Editing a nanobody against an Actinomycetes HTH hxlR-type domain-containing protein

Target sequence: MTDVQPRACPIAGTLDLVGERWSLLVLREAFMGVRRYADIRANTGAPRDVLTKRLRSLEAAGILERRRYQDRPPRFEYHLTAAGQALEPVLIGLREWGIRHLQDPPPAPRFLHTCGADVETRVVCAACGEPLEGGGLVTVLEEADRSRSDGGRPRSG

Starting nanobody, numbered sequentially: QVQLVESGGGLVQPGGSLRLSCAASGFTFKDQDMNWVRQPPGKGLEWVSGIQAKNGKTTYADSVEGRFTIIRDNDKKMVYLQMTSLKTEDTAVYYCARELPFDDDDDLDDAGVEGQGTQVTVSS

Predicted complex (target, then binder):
């Protein structure tokens, strides 16, 4: 029996919506412009039952929206909402991490930015513009945020 | 927990009539498009009819248009398929279904079928 509840945080809430392998791979396809069920299934390799559940979950979460393009029979495309589109930098970050840190990373499609370059991201502080590289963060905890072993350790290196 | 329970199937002669029922629970029925699909012996699923939640618009496969009528009752959470002028080709297991993800080109797959279905046999 624990005497502390698990730490509540927005990261955990986000993972409840998209923190599953097939959900993220569906989003990868959506960012690449793949919108139809059969193409998403072929490109992700997801079993049909799993894919159907993931698409329904992402729709219910407001990350994808379904658009009918045929009535007889009814057929649908899946489009990113504004909330869904906002996850694109997260997926690019996962890709960049994989390229650098996976043992023998698989080849990946190139992503070109509108400036013509292969995309490469940097995360900066919106207030000052300085990079967050090397852990320029200090964690501040209020009493309501407490959990085991919170230590208050700064993230700077 | 989503449940769809089909009933009303049976054995009928060509030219006969039958009404299928589908009782729904475990989801907000009035917000869901509903469909009937069928599986003839030894074949894959075929879409039969649909009814949209928002405007009540009904659509039908060419093979059944003019003979079948889809009806929904939001208060009772029921979908019906009124079938008339039945043909031997209508012999199949009939399922009601929520919105199915369909391929662009081809037959339905069984990923969206949630009930056990009801057998309709049209035979002389």
């Amino acid at each position: 029996m624990t005497d502390v509840q698990p730490r509540a945080c927005p990261i955990a809430g986000t993972l409840d919506l998209v923190g599953e392998r097939w959900s993220l791979l569906v989003l990868r396809e959506a960012f690449m412009g793949v919108r139809r069920y059969a193409d998403i299934r072929a490109n992700t390799g997801a079993p049909r039952d799993v894919l159907t559940k993931r698409l329904r979950s992402l729709e219910a979460a407001g990350i994808l929206e379904r658009r009918r393009y045929q009535d007889r029979p009814p057929r649908f495309e899946y489009h990113l909402t504004a909330a869904g589109q906002a996850l694109e930098p997260v997926l690019i970050g996962l890709r960049e991490w994989g390229i650098r840190h996976l043992q023998d990373p698989p080849p990946a499609p190139r992503f070109l930015h509108t400036c013509g370059a292969d995309v490469e991201t940097r995360v900066v502080c919106a207030a000052c513009g300085e990079p967050l590289e090397g852990g320029g963060l200090v964690t501040v905890l209020e009493e309501a945020d407490r959990s085991r072993s919170d230590g208050g350790r700064p993230r700077s290196g | 927990q989503v449940q769809l329970v089909e009933s009303g199937g049976g054995l009928v002669q060509p030219g006969g009539s039958l009404r299928l029922s589908c009782a729904a629970s475990g989801f907000t029925f009035k917000d869901q498009d509903m469909n009937w699909v069928r599986q003839p012996p030894g074949k894959g699923l075929e879409w039969v009819s649909g009814i949209q939640a928002k405007n009540g618009k009904t659509t039908y496969a060419d093979s059944v248009e003019g003979r079948f009528t889809i009806i929904r009752d939001n208060d009772k959470k029921m979908v019906y398929l009124q079938m008339t002028s039945l043909k031997t080709e209508d012999t199949a297991v009939y399922y009601c279904a929520r919105e199915l993800p369909f391929d662009d080109d081809d037959d339905l797959d069984d990923a969206g079928v949630e009930g056990q279905g009801t057998q309709v046999t049209v035979s002389s």

All structures and binding changes here are computed predictions, unconfirmed by measurement.

Mutant 1. Is predicted binding worse or better with A111Q? Result: Neither; it is about the same. Alanine at binder position 111 rests against target R48, and the longer glutamine does likewise without finding new partners. The baseline, meaning the best design so far, remains the starting nanobody.

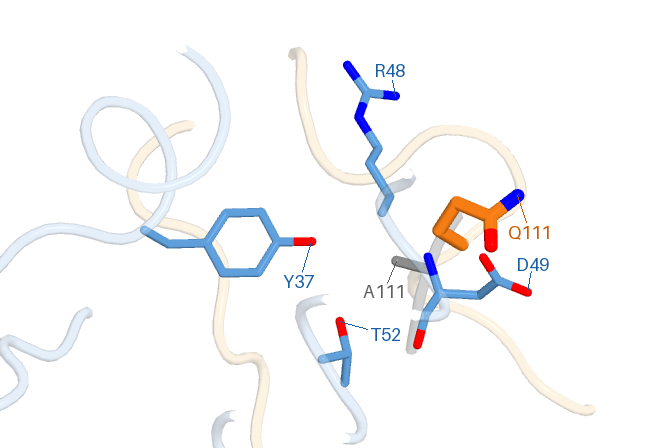
A111Q with target Y37, R48, D49 and T52, showing the old side chain in gray, the new in orange and target residues in blue. Here and below, any dashes link polar atoms that lie close in one sampled model; the text counts only contacts that most of the models share.

Mutant 2. Does the Q52R variant hold the target more tightly? Result: Seemingly not; its modelled grip stays similar. Both side chains lie against target R68, but arginine brings a positive charge close to it. Any repulsion appears tolerated, and the baseline stands.

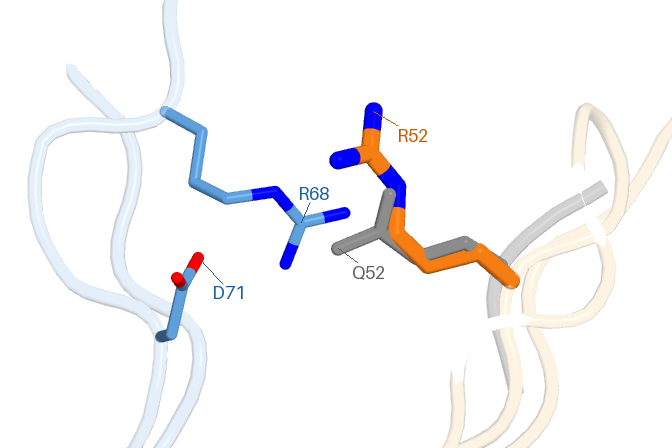
Q52R beside target R68 and D71.

Mutant 3. Could N35L, P101V, A111N and G112T together boost affinity? Result: Yes, a boost is predicted. L35 settles against target P74, which asparagine only grazes. V101 gives up proline's packing with target Y37 and T52, just brushing Y37, while N111 loosens the contact with target R48. Position 112 has no lasting contact either way. Elsewhere, binder L100 meets target P73, and binder F102 gains a backbone hydrogen bond with target R48. Nonpolar packing on the prolines may drive the gain, but no edit can be credited alone. This mutant becomes the baseline.

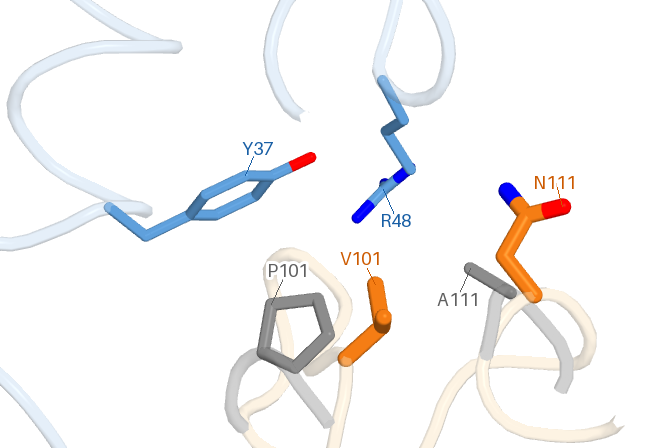
P101V and A111N near target Y37 and R48, with the old binder laid onto the new pose.

Mutant 4. Is there any binding benefit from D106W? Result: None; it is a large predicted liability. Binder D106 forms a salt bridge with target R75, and with tryptophan the binder cannot be placed reliably. Lost charge, added bulk or both may be responsible. The edit is dropped.

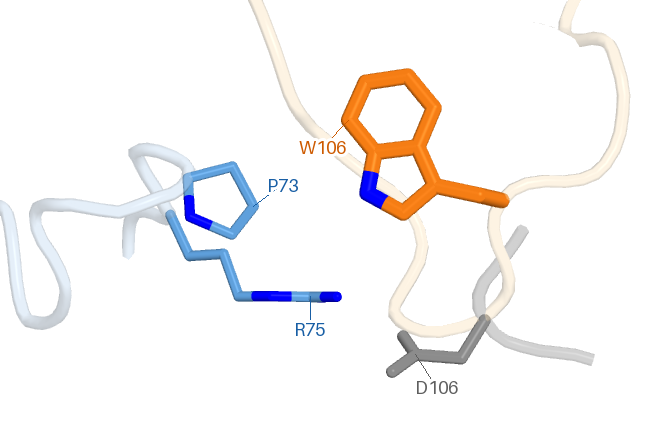
D106W laid onto the earlier pose, with target P73 and R75.

Mutant 5. Is the combination of R98K, L100D, D103L and D106N expected to enhance or reduce affinity? Result: It is expected to reduce it. K98, like arginine, keeps a positive charge near target R56. D100 trades leucine's packing on target P73 and P74 for a salt bridge with R56 and a backbone hydrogen bond with R66. Position 103 goes from skimming target R48 to skimming P74 and R75, and N106 loses the bridge to target R75. The binder shifts: its E99 leaves target R56 and R66 for R68, P74 and F76, and its F102 loses the bond to target R48. The new contacts apparently fail to repay the losses, so the baseline stays.

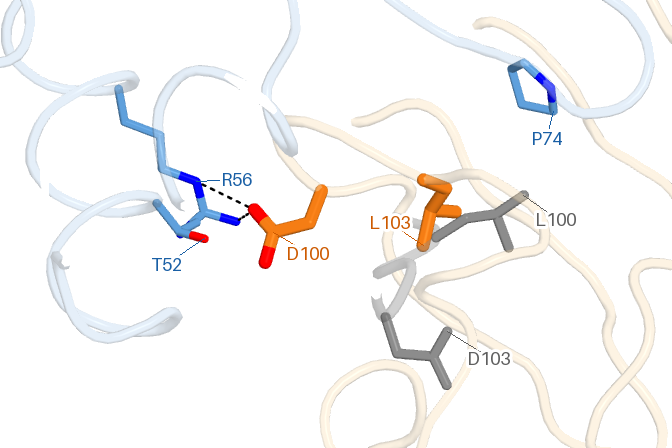
L100D and D103L near target T52, R56 and P74, with the old binder laid onto the new pose.

Mutant 6. Does N111A represent an improvement in binding? Result: No; computed binding is about level. Asparagine's faint contact with target R48 gives way to alanine's faint contact with target T52, and binder F102 loses its backbone bond to R48. Neither the asparagine nor that bond seems essential here. The baseline keeps N111.

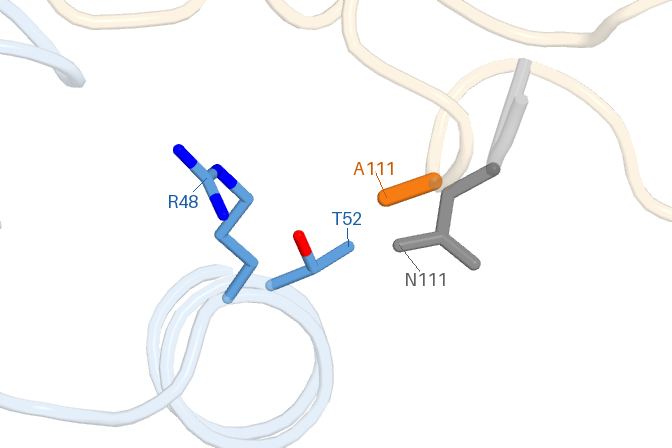
N111A beside target R48 and T52.

Mutant 7. Is binding worse or better with L35Q, L100K, D109G and N111H? Result: Far worse, by prediction. In the baseline, L35 and L100 cover target P74, L100 also meets P73, D109 forms a salt bridge with target R48, and N111 grazes that arginine. The mutant has no dependable pose. Making the leucines polar and removing the acid are plausible causes, though their effects cannot be separated. None of these edits is kept.

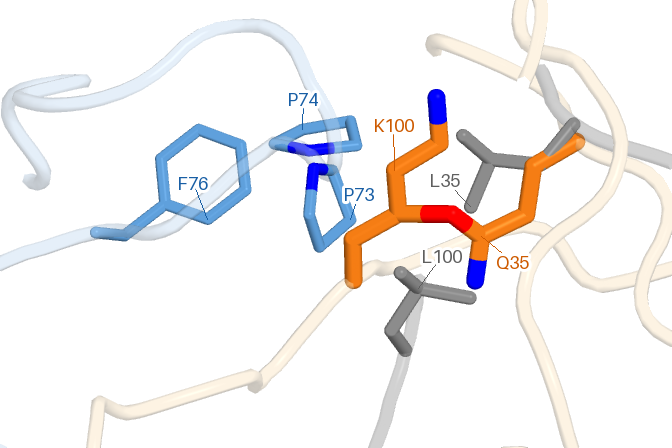
L100K and L35Q with target P73, P74 and F76.

Mutant 8. Does the K57R variant hold on more tightly? Result: Seemingly not; its predicted grip is much the same. Lysine and arginine each form a salt bridge with target D71, suggesting that either positive side chain serves. The baseline keeps K57.

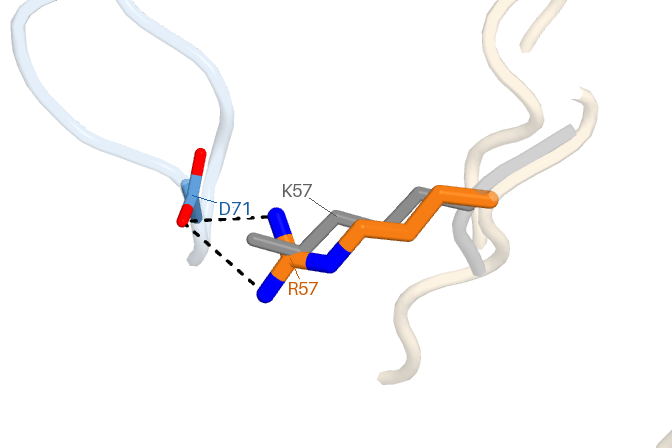
K57R beside target D71.

Mutant 9. Could V101F boost affinity for the target? Result: Yes, the predicted boost is large. Valine hardly reaches target Y37, whereas phenylalanine lies against Y37, T52 and R56. Its broad, flat ring probably suits this helical surface, since aromatic rings pack well against tyrosine and arginine. Binder E99 also gains packing with target R66 and a hydrogen bond to Y78, and binder D109 gains a hydrogen bond to target Y37. Binder L100 lets go of target P73, and binder F102 loses its backbone bond to target R48. F101 joins the baseline.

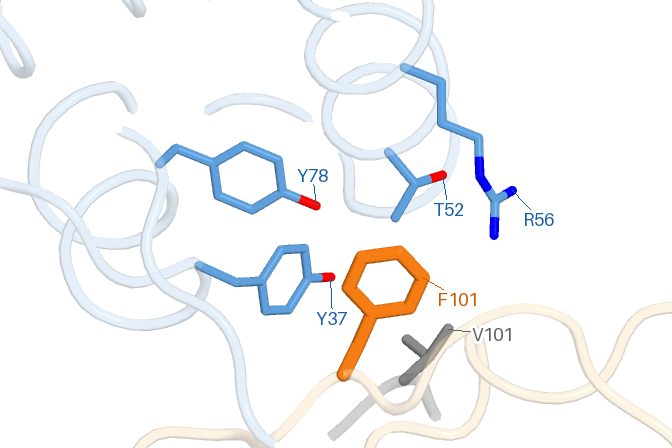
V101F among target Y37, T52, R56 and Y78.

Mutant 10. Does D109Q bring any binding benefit? Result: None; it is a predicted liability. Aspartate forms a salt bridge with target R48 and a hydrogen bond with Y37, packing against both. Glutamine retains only R48, through packing and a hydrogen bond. Binder N111 gains a hydrogen bond to target Y37 but stops packing against R48 and T52. A neutral amide seems a poor substitute for the charge, and D109 stays.

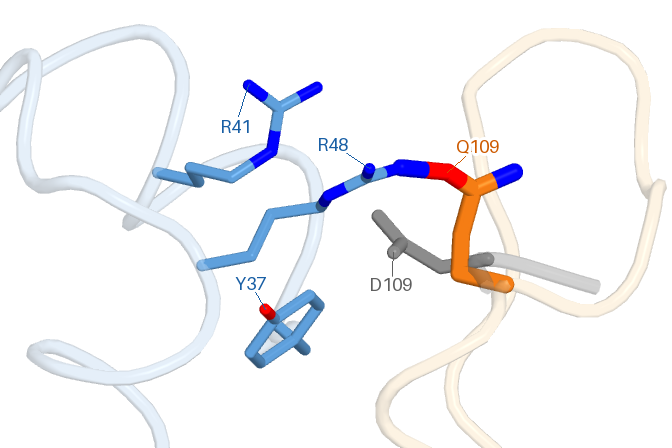
D109Q with target Y37, R41 and R48.

Mutant 11. Is E99Y expected to be affinity-enhancing or affinity-reducing? Result: It is expected to be reducing. Glutamate lies along target R66, pairs with its charge and hydrogen-bonds to target Y78. Tyrosine leans on target R56 and R66 without those polar links, so packing alone appears insufficient here. The baseline keeps E99.

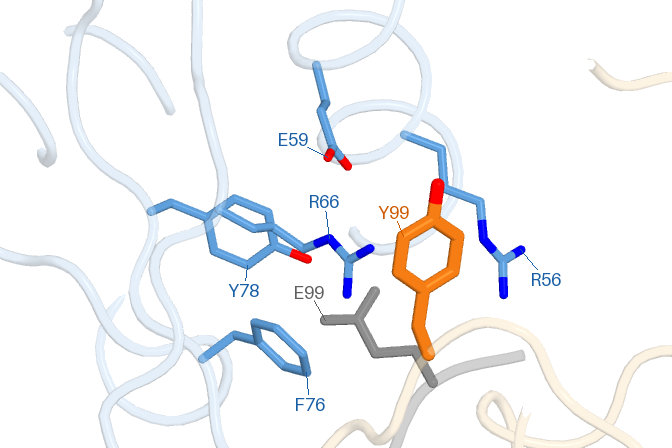
E99Y among target R56, E59, R66, F76 and Y78.

Mutant 12. Does the F101L variant improve binding? Result: No, it is a large predicted regression. The ring that rests on target Y37, T52 and R56 is gone, and no trustworthy pose emerges. Branched leucine may fit this surface poorly. Yet earlier designs dock with proline or valine here, so the contacts do not fully explain the severity. F101 stays.

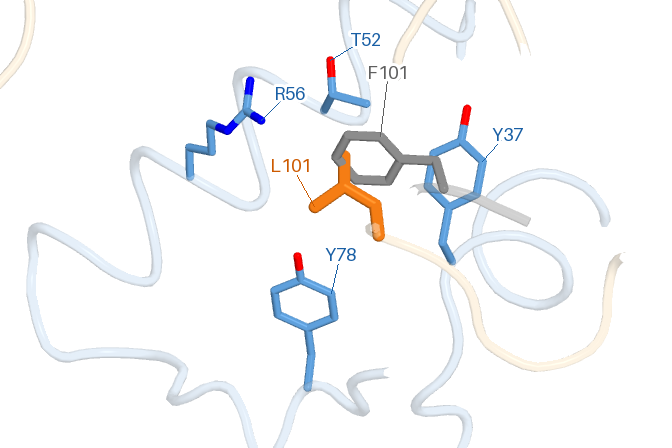
F101L laid onto the earlier pose, with target Y37, T52, R56 and Y78.

Mutant 13. Is modelled binding worse or better with N111Q? Result: Better. Both amides pack against target R48 and T52 and hydrogen-bond to T52. Glutamine gives up a hydrogen bond to the R48 backbone but, being longer, reaches target D49. Glutamine is no better than alanine in mutant 1, so its value probably depends on the surroundings created by the intervening edits. Q111 enters the baseline.

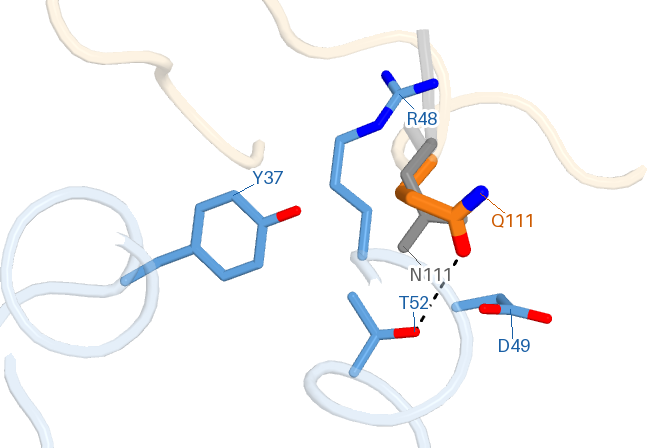
N111Q with target Y37, R48, D49 and T52.

Mutant 14. Does the variant with D33K, Q52Y, R98E and D106M hold the target more tightly? Result: Seemingly not; its predicted grip loosens greatly. In the baseline, D33 bridges to target R68, Q52 rests on that arginine, R98 lies against like-charged target R56, and D106 bridges to target R75. The mutant's placement is too uncertain to read contacts from. Reversing one acid's charge and removing another's may outweigh any help from R98E, but blame cannot be assigned singly. The baseline is unchanged.

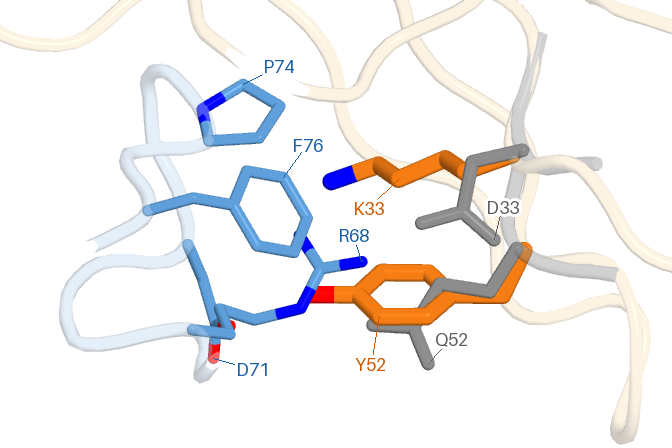
Q52Y and D33K laid onto the earlier pose, with target R68, D71, P74 and F76.

Mutant 15. Could L100I, F102L, D107G and Q111P boost affinity? Result: No, a steep reduction is predicted. Where leucine sits against target P74, I100 only brushes P74 and F76. L102 preserves phenylalanine's contacts with target P73 and R75, and position 107 has no stable partner before or after. P111 still meets target R48 and D49 but loses the packing and hydrogen bond with T52. Binder E99 gains a salt bridge to target R56, but nears like-charged target E59 and loses its bond to Y78. The links from binder D106 to target R75 and binder D109 to target Y37 also break. These scattered losses may explain the drop together, and the edits are discarded.

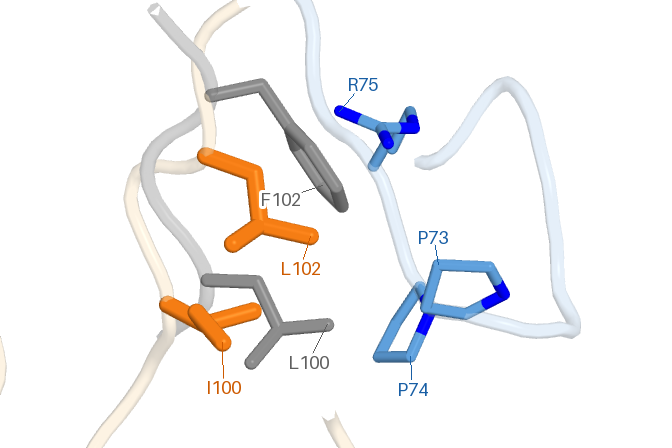
F102L and L100I beside target P73, P74 and R75.

The best design overall is mutant 13, which carries N35L, P101F, A111Q and G112T and is predicted to bind far better than the start.

Final sequence: QVQLVESGGGLVQPGGSLRLSCAASGFTFKDQDMLWVRQPPGKGLEWVSGIQAKNGKTTYADSVEGRFTIIRDNDKKMVYLQMTSLKTEDTAVYYCARELFFDDDDDLDDQTVEGQGTQVTVSS

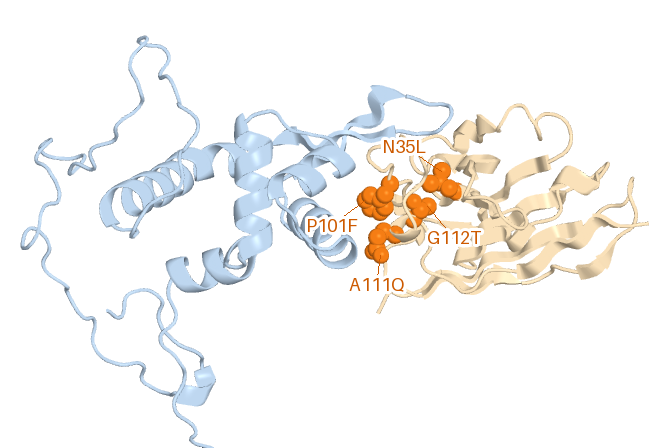
The final complex, with the target pale blue, the binder pale orange and side chains that differ from the start as orange spheres.

What does this arginine-rich site want from a binder? The predictions favor acids facing its positive charges: binder E99 at target R66 and Y78, binder D109 at target R48 and Y37, and binder D106 at target R75. Binder D33 pairs with target R68, though it is never edited alone. They also favor phenylalanine at 101 against target Y37, T52 and R56 and, in that setting, glutamine at 111 reaching target D49 and T52. Leucines at 35 and 100 appear to suit target P74, on evidence from combined edits, while lysine or arginine at 57 serves target D71. The predictions argue against removing or reversing those acids, making the leucines polar, or exchanging the ring at 101 for leucine.